# Designing a minibinder against a Draconibacterium DUF4468 protein

An arginine at the start of an otherwise greasy N-terminal helix marked this site on the DUF4468 domain-containing protein from Draconibacterium orientale. Every structure here was computed, and every binding outcome was inferred from those models without measurement.

Target: MRGLILTIVLACFFVSSYSQHKIMQEKFPIYEGVITKENTNKTELFLKLKEWVAISFKSAKDVIQFEDKEIGKIVSKGNSSYSINNGTTVLDETVYFTLTLETKDNRFKYTLEFTSLKSAGMDAPIESALVLDLESINNLKYVGKKFKQKAIESQKSTVKQREENYKEISSSLIQSLQNIGKVESNDDW

Starting 64-residue minibinder: MPKLKKKSKKEFIKLAKEFMKSDNENKLTSKDMKIAMKMAKILKENGVPPEEYGEIAEEYMDAL

Predicted structure:
Amino acid sequence: MRGLILTIVLACFFVSSYSQHKIMQEKFPIYEGVITKENTNKTELFLKLKEWVAISFKSAKDVIQFEDKEIGKIVSKGNSSYSINNGTTVLDETVYFTLTLETKDNRFKYTLEFTSLKSAGMDAPIESALVLDLESINNLKYVGKKFKQKAIESQKSTVKQREENYKEISSSLIQSLQNIGKVESNDDW
Amino acid sequence: MPKLKKKSKKEFIKLAKEFMKSDNENKLTSKDMKIAMKMAKILKENGVPPEEYGEIAEEYMDAL
Repeated sequence: MRGLILTIVLACFFVSSYSQHKIMQEKFPIYEGVITKENTNKTELFLKLKEWVAISFKSAKDVIQFEDKEIGKIVSKGNSSYSINNGTTVLDETVYFTLTLETKDNRFKYTLEFTSLKSAGMDAPIESALVLDLESINNLKYVGKKFKQKAIESQKSTVKQREENYKEISSSLIQSLQNIGKVESNDDW
Repeated sequence: MPKLKKKSKKEFIKLAKEFMKSDNENKLTSKDMKIAMKMAKILKENGVPPEEYGEIAEEYMDAL
């Protein structure tokens, strides 16, 4: 089993001249949209979003990086952690992201951008991680009969679970943003 | 198949054996990744193309 793990890991290492790689125009993990908040002016919304950021991102170091009340803009950094079991090994991962919030009367825009991935203690920019995912599968095609099928299956599983985690993290954050201002009506205070 | 220099081959095999010894058989740890990084560096310094790293790892594992 350890031999299979080593084979997969080494297939994931390559030289850092990956800057020319190019991508489908779509498979870039940026999530954006506009959320309507009726009867909430720009200033009220800014304050609600700032409070939401402070509560939602539990690490003080990962909180607001930039804010401007007049523009109505907040830039914050966060992260989310998960484990992948690809059928061969377990990987502990943390994905890092930037969340930008821009307010107007009765609406705000969010932009969520994943920026880097830490996997088994190694950090990489998110674009490099995406290239590595594709290149590692291609590199495994050269592996001999003994490990080839399991190595490819395991790496494909890893890549699939990473994509599923990106989507789940974004959906959870967007849903939380959509629920801002949904107060239990009464006098809970 | 790219040939590793005698000294590099010895070190590569030593690192592979160290990787095979693990306190956690089911988890890829930061220690494991450090060993793999050293192995990848040896391959790079010996002119091995990155797309061949997995194949070479398999070949050396079969020799163990």

Initially, the binder's three helices surrounded that target helix, with binder D32 forming a salt bridge to the arginine, R2. A binder loop paired with the target strand at V90, and helix 3 reached toward target F147. Each candidate was made from the best design so far, called the parent sequence.

## The strand-pairing loop and the N-terminal helix

As a result of L28Y+T29L+S30T, predicted affinity fell sharply. Binder L28 had nestled against target V9, L91 and A120, while the other two positions only grazed the surface. Tyrosine may have been too bulky for that niche, but the candidate had no reliable pose to check.

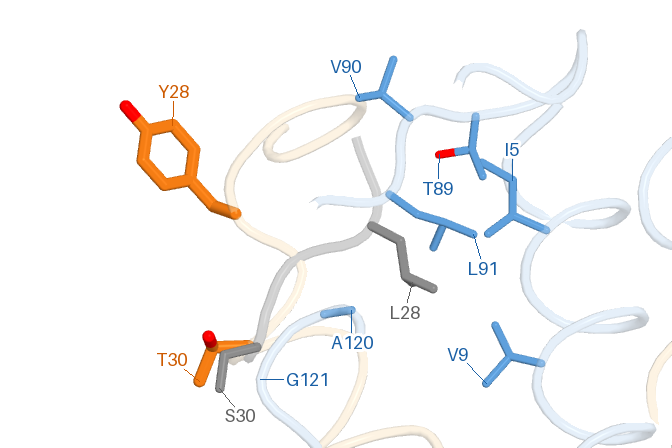
L28Y and S30T overlaid on the parent's pose near target V9, L91 and A120, with old side chains gray, new ones orange and target residues blue. Dashes in these pictures mark polar contacts in a single prediction; some don't hold up in repeat predictions, and the text doesn't count them.

Put simply, A16I+F19W+G54A made the binder stick more tightly in the prediction. Binder W19 kept phenylalanine's contacts with target R2, I5 and L6 and added a hydrogen bond to the R2 backbone, plausibly through its indole NH. In helix 3, A54 settled against target T7, while I16 made no consistent contact. All three edits were carried forward, their separate contributions unknown.

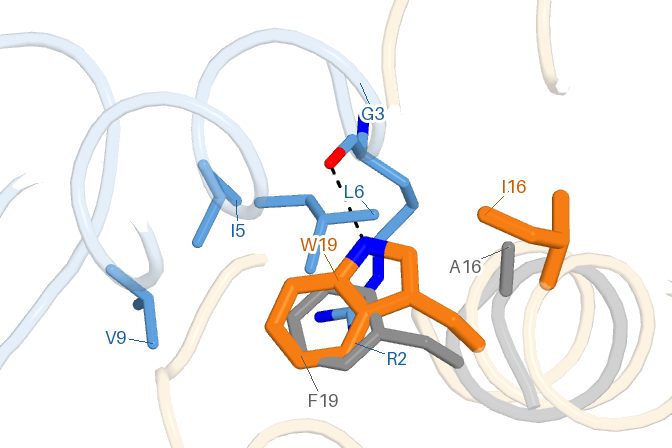
F19W and A16I near target R2, I5 and L6.

After W19Y+S30L+Y53W+M61N, the modelled binder held on more loosely than the parent sequence. Y19 still hydrogen-bonded to the target backbone but lost contact with I5, and polar N61 gave up methionine's packing on target G3 and L6. These losses may have outweighed binder L30's new packing on target G121 and M122. W53 stayed against target F13.

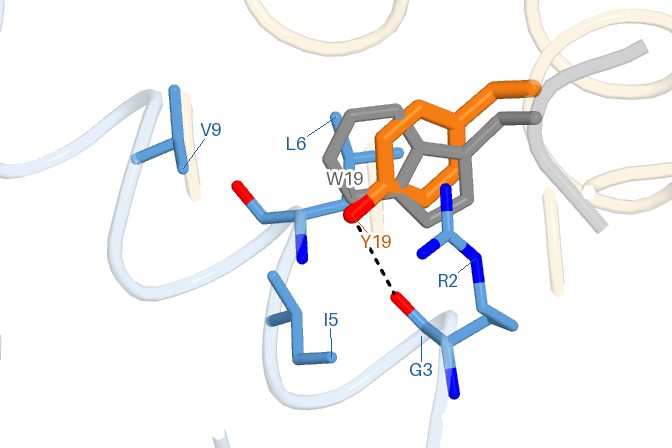
W19Y beside target R2, I5 and L6.

In our computational screen, M20F+N26T+Y53R+M61A was predicted to weaken binding greatly. No dependable pose emerged. Binder M20, Y53 and M61 had covered target R2, F13, G3 and L6, and N26 had paired with the strand. Adding charge beside F13 while shortening position 61 probably suited that nonpolar helix poorly.

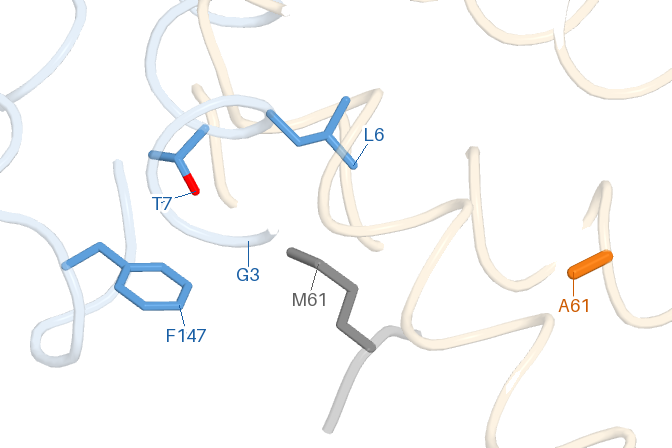
M61A overlaid on the parent's pose near target G3 and L6.

## Helix 3 and the edges of the loop

Relative to the parent sequence, E55D+A57R+E58N seemed to strongly disfavor the modelled complex. The binder adopted a different pose, with its R57 hydrogen-bonding to the backbone of target I55 and F57. Binder E58 had bonded to target T7 and G144 and leaned on F147, whereas neither N58 nor D55 made a lasting contact. Arginine may also have been too large for the space beside target L6 and L10.

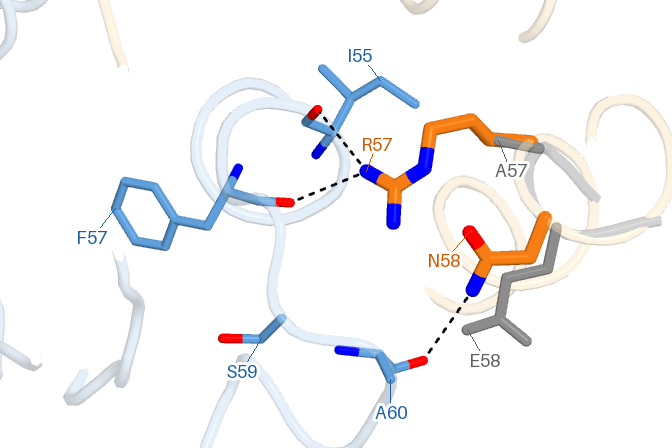
A57R and E58N near target I55 and F57, with the old binder overlaid on the new pose.

As a result of N24D+K27R+S30E, predicted affinity increased. Binder R27 preserved the salt bridge to target D92 and the packing on V90. E30 rested on target G121, which serine had only skimmed, and D24 brushed target R2, perhaps adding a little charge attraction. These small changes did not clearly explain the gain, but the candidate became the parent sequence.

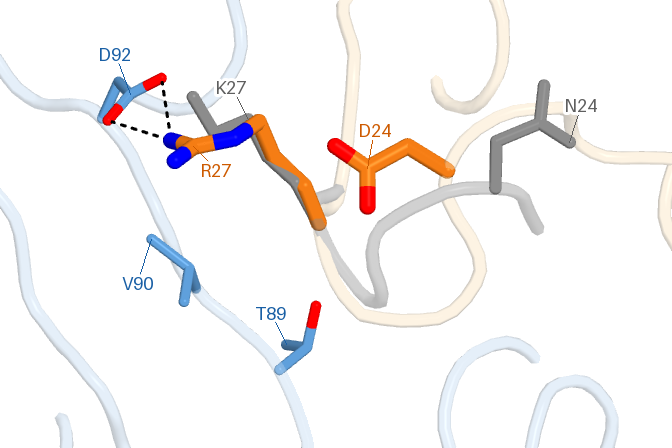
K27R and N24D near target T89, V90 and D92.

Put simply, E25K+N26I+I56V made the modelled binder stick less tightly. I26 retained the backbone bonds to target T89 and V90 and added packing on V90, while binder position 56 stayed off the interface. K25, however, placed a positive charge against target R2, and binder S22 lost its hydrogen bond to that arginine. Repulsion was a plausible cause.

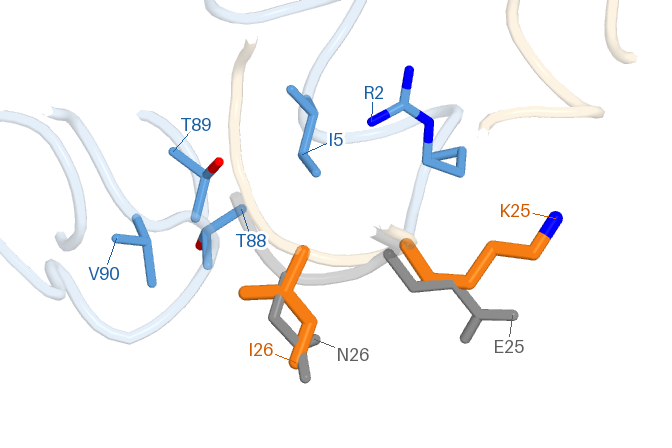
N26I and E25K near target R2, T89 and V90.

After R27V+E30A+E58D, the predicted hold was looser than that of the parent sequence. Valine could not form the salt bridge to target D92, and alanine lost touch with target G121. Binder D58, one carbon shorter than glutamate, no longer bonded to the target's G144 backbone or packed on F147, suggesting that reach mattered as well as charge.

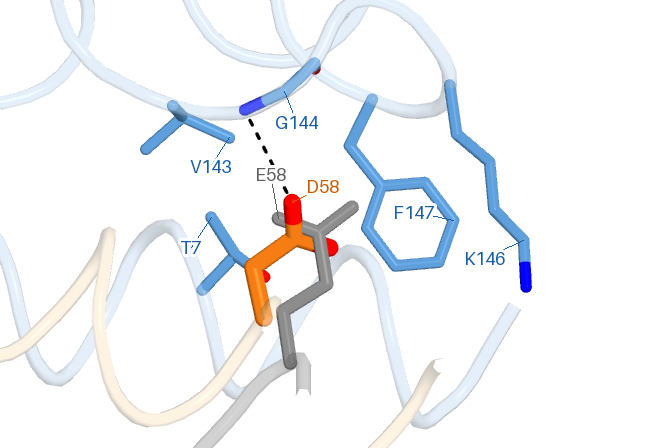
E58D beside target T7, G144 and F147.

In our computational screen, R27A+L28N+E51M+A54I was predicted to weaken binding severely. The candidate could not be placed with confidence. It lacked the charge facing target D92 and the leucine among target V9, L91 and A120. Binder E51 had touched target F14, and A54 had sat close against T7, L10 and A11, where isoleucine may not have fitted.

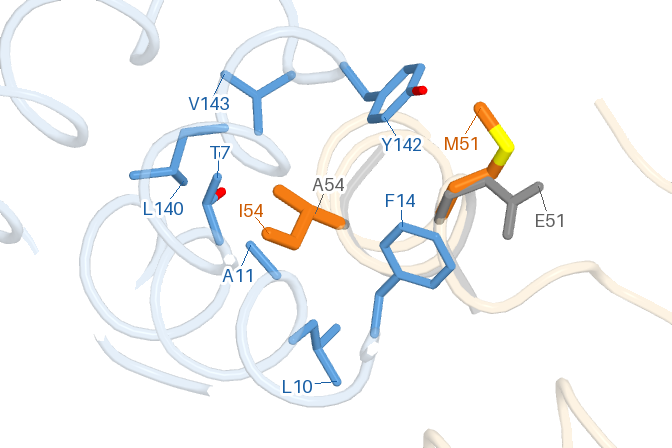
A54I and E51M overlaid on the parent's pose near target T7, L10, A11 and F14.

## The hydrophobic face from target L6 to F13

Relative to the parent sequence, N26I+M37F+M39L+A40K seemed to favor complex formation in the models. Binder I26 again added packing on target V90, so its earlier setback may have come from the accompanying edits. F37 took over methionine's contacts with target F13 and M122, offering an aromatic ring to an aromatic neighbor. L39 stayed on target L6 and K40 on F13, presumably through its hydrocarbon stem. All four edits entered the parent sequence, with none isolated as the cause.

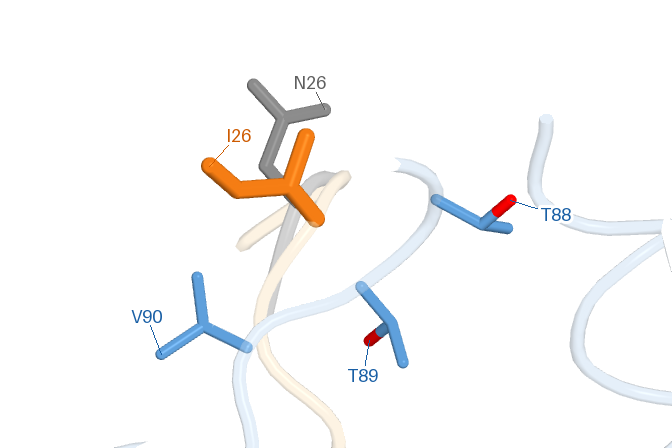
N26I beside target T88, T89 and V90.

As a result of W19M+D32E+F37Y+L39F, computed affinity dropped steeply. With no trustworthy pose, the cause remained uncertain. The edits removed the indole and lengthened the acid, both of which had engaged target R2, and enlarged the side chains facing target F13 and L6.

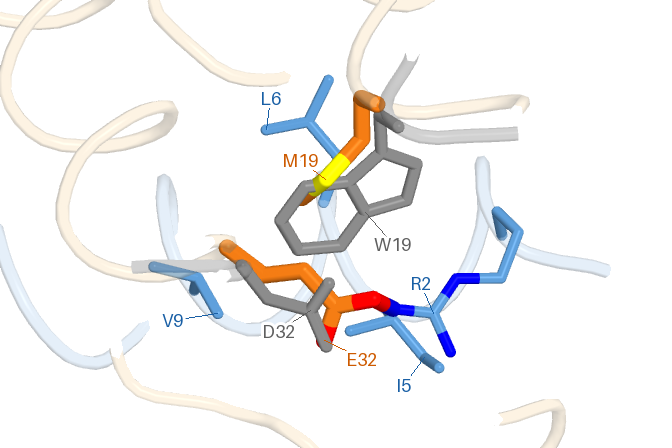
W19M and D32E near target R2, I5 and L6.

Put simply, I16N+M20L+E25D+Y53L made the binder stick far less tightly in the prediction. Its position on the target became uncertain. Binder M20 had lain on target R2 and G3, and Y53 on F13, while I16 and E25 had hardly touched the target. Losing the ring at 53 may have hurt, or polar N16 may have unsettled the binder's own fold.

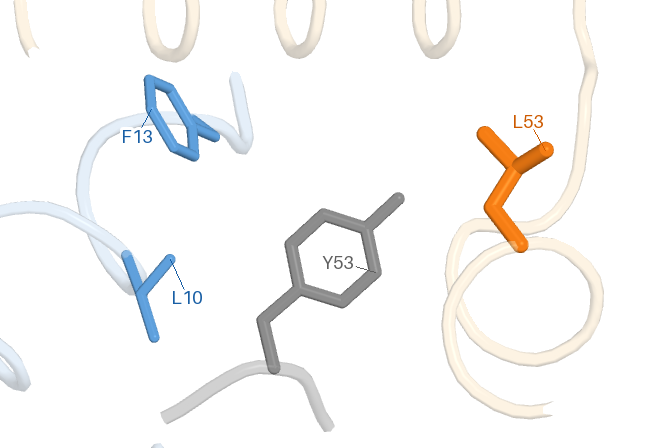
Y53L overlaid on the parent's pose near target L10 and F13.

After W19T+E30H+E55G, the binder was expected to hold on more loosely than the parent sequence. Little T19 kept only its backbone bond to target R2, losing all of tryptophan's packing. H30 added contact with target M122, but binder A36 and K40 slipped off target F13. G55 remained peripheral, though glycine may have loosened helix 3.

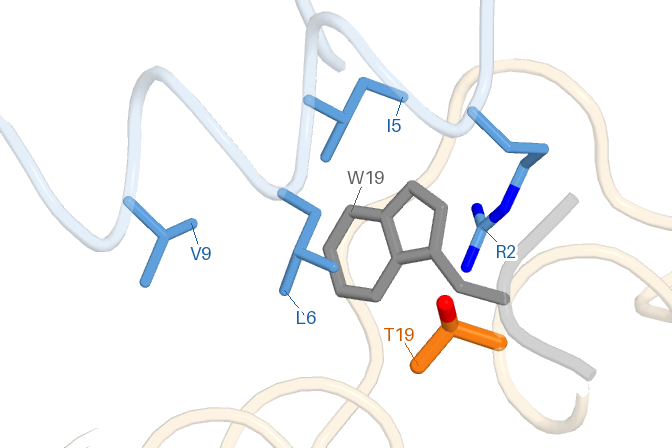
W19T beside target R2, I5 and L6.

In our computational screen, W19F+R27K+L39I was predicted to weaken binding. Binder F19 covered the same target residues as tryptophan but could not donate a side-chain hydrogen bond to the R2 backbone. K27 kept the bridge to target D92, and I39 added contact with target L10. That left the missing indole bond as a reasonable, unproven explanation.

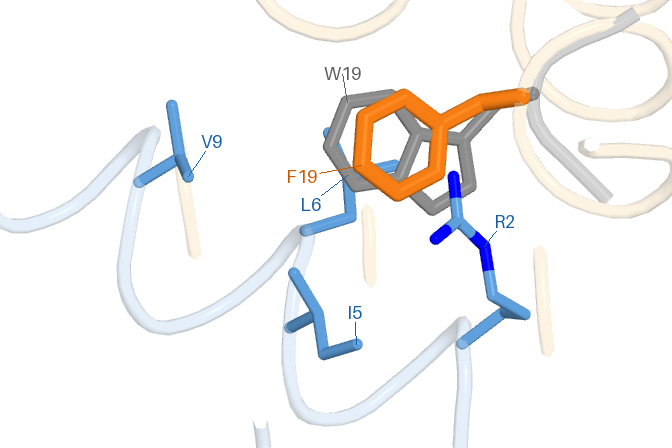
W19F beside target R2, I5 and L6.

## The contacts around target T7 and the strand

Relative to the parent sequence, R27K+L28E+F37L+A54Q seemed to heavily disfavor the predicted complex. No convincing pose was found. Lysine at 27 had bridged to target D92 before, and L37 merely traded a ring for another nonpolar group against target F13. Likelier problems were an acid in binder L28's greasy niche and a long glutamine crowding target T7.

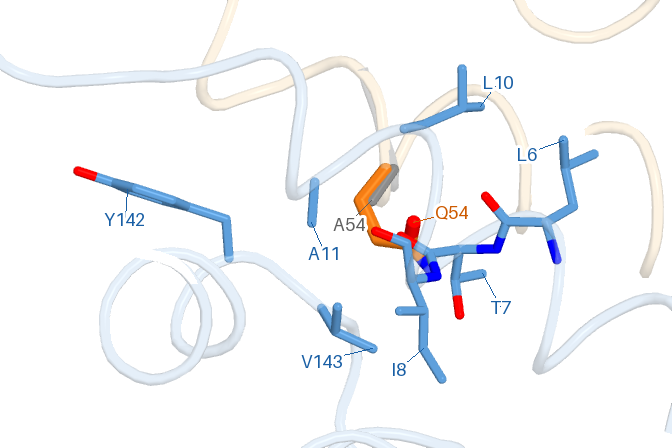
A54Q overlaid on the parent's pose near target T7, L10 and A11.

As a result of S22T+D32N+L39N+A54V, predicted affinity decreased greatly. The model gave no reliable arrangement. Binder S22 and D32 had both contacted target R2, and neutral N32 could not preserve the salt bridge. N39 put a polar group where leucine had met target L6, and branched V54 may have crowded target T7.

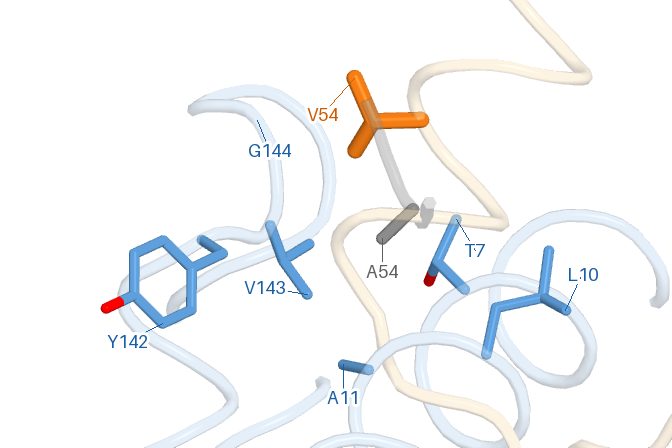
A54V overlaid on the parent's pose near target T7, L10 and A11.

Put simply, I26V+Y53F+E58Y made the modelled binder stick much less tightly. V26 kept the strand pairing but lost the packing on target V90, and F53 shifted from target F13 to L10. Y58 reproduced none of glutamate's contacts with target T7, G144 and F147. The salt bridge from binder D62 to target K146 also vanished, suggesting that the end of helix 3 had lost its grip.

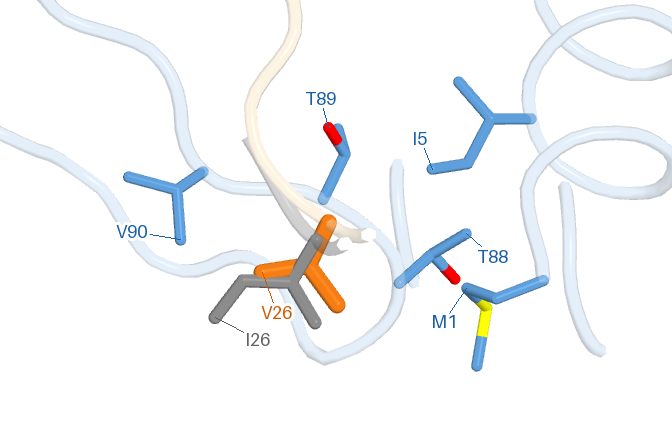
I26V beside target T88, T89 and V90.

After R27F+E30V+K40M+E58L, the predicted hold was far looser than that of the parent sequence. The pose was too uncertain to read. Four charged binder residues had become nonpolar, including those touching target G121 and F13. The likeliest costs were R27's salt bridge to target D92 and E58's hydrogen bond to target G144.

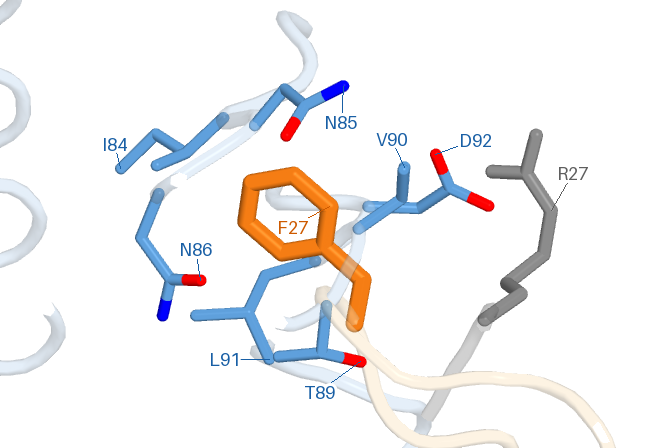
R27F overlaid on the parent's pose near target V90 and D92.

## The whole interface

The best design combined A16I+F19W+G54A, N24D+K27R+S30E and N26I+M37F+M39L+A40K. It had a confidently modelled interface and was predicted to bind far better than the starting design.

Final sequence: MPKLKKKSKKEFIKLIKEWMKSDDEIRLTEKDMKIAFKLKKILKENGVPPEEYAEIAEEYMDAL

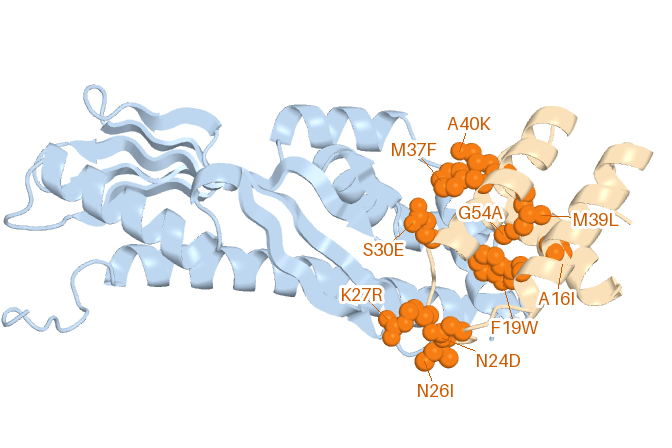
The final complex, with the target pale blue, the binder pale orange and side chains that differ from the start shown as orange spheres.

Because edits always came in groups, each positional preference was an inference. Around target R2, the predictions favored binder W19, which both packed and donated a hydrogen bond, and an aspartate at 32. Along the target strand they favored backbone pairing through binder 26 and 28, with isoleucine on V90, a positive residue at 27 facing D92, and leucine among V9, L91 and A120.

On the target helix, the models preferred nonpolar cover from binder L39 and M61, aromatic rings at 37 and 53 against F13, and a small alanine at 54. Binder E58 supplied the length and polarity to reach target G144, with D62 pairing with target K146. The predictions disfavored candidates with bulk at 54, polar replacements at 28, 39 or 61, a positive charge beside target R2, or any tested substitute for binder W19 or E58.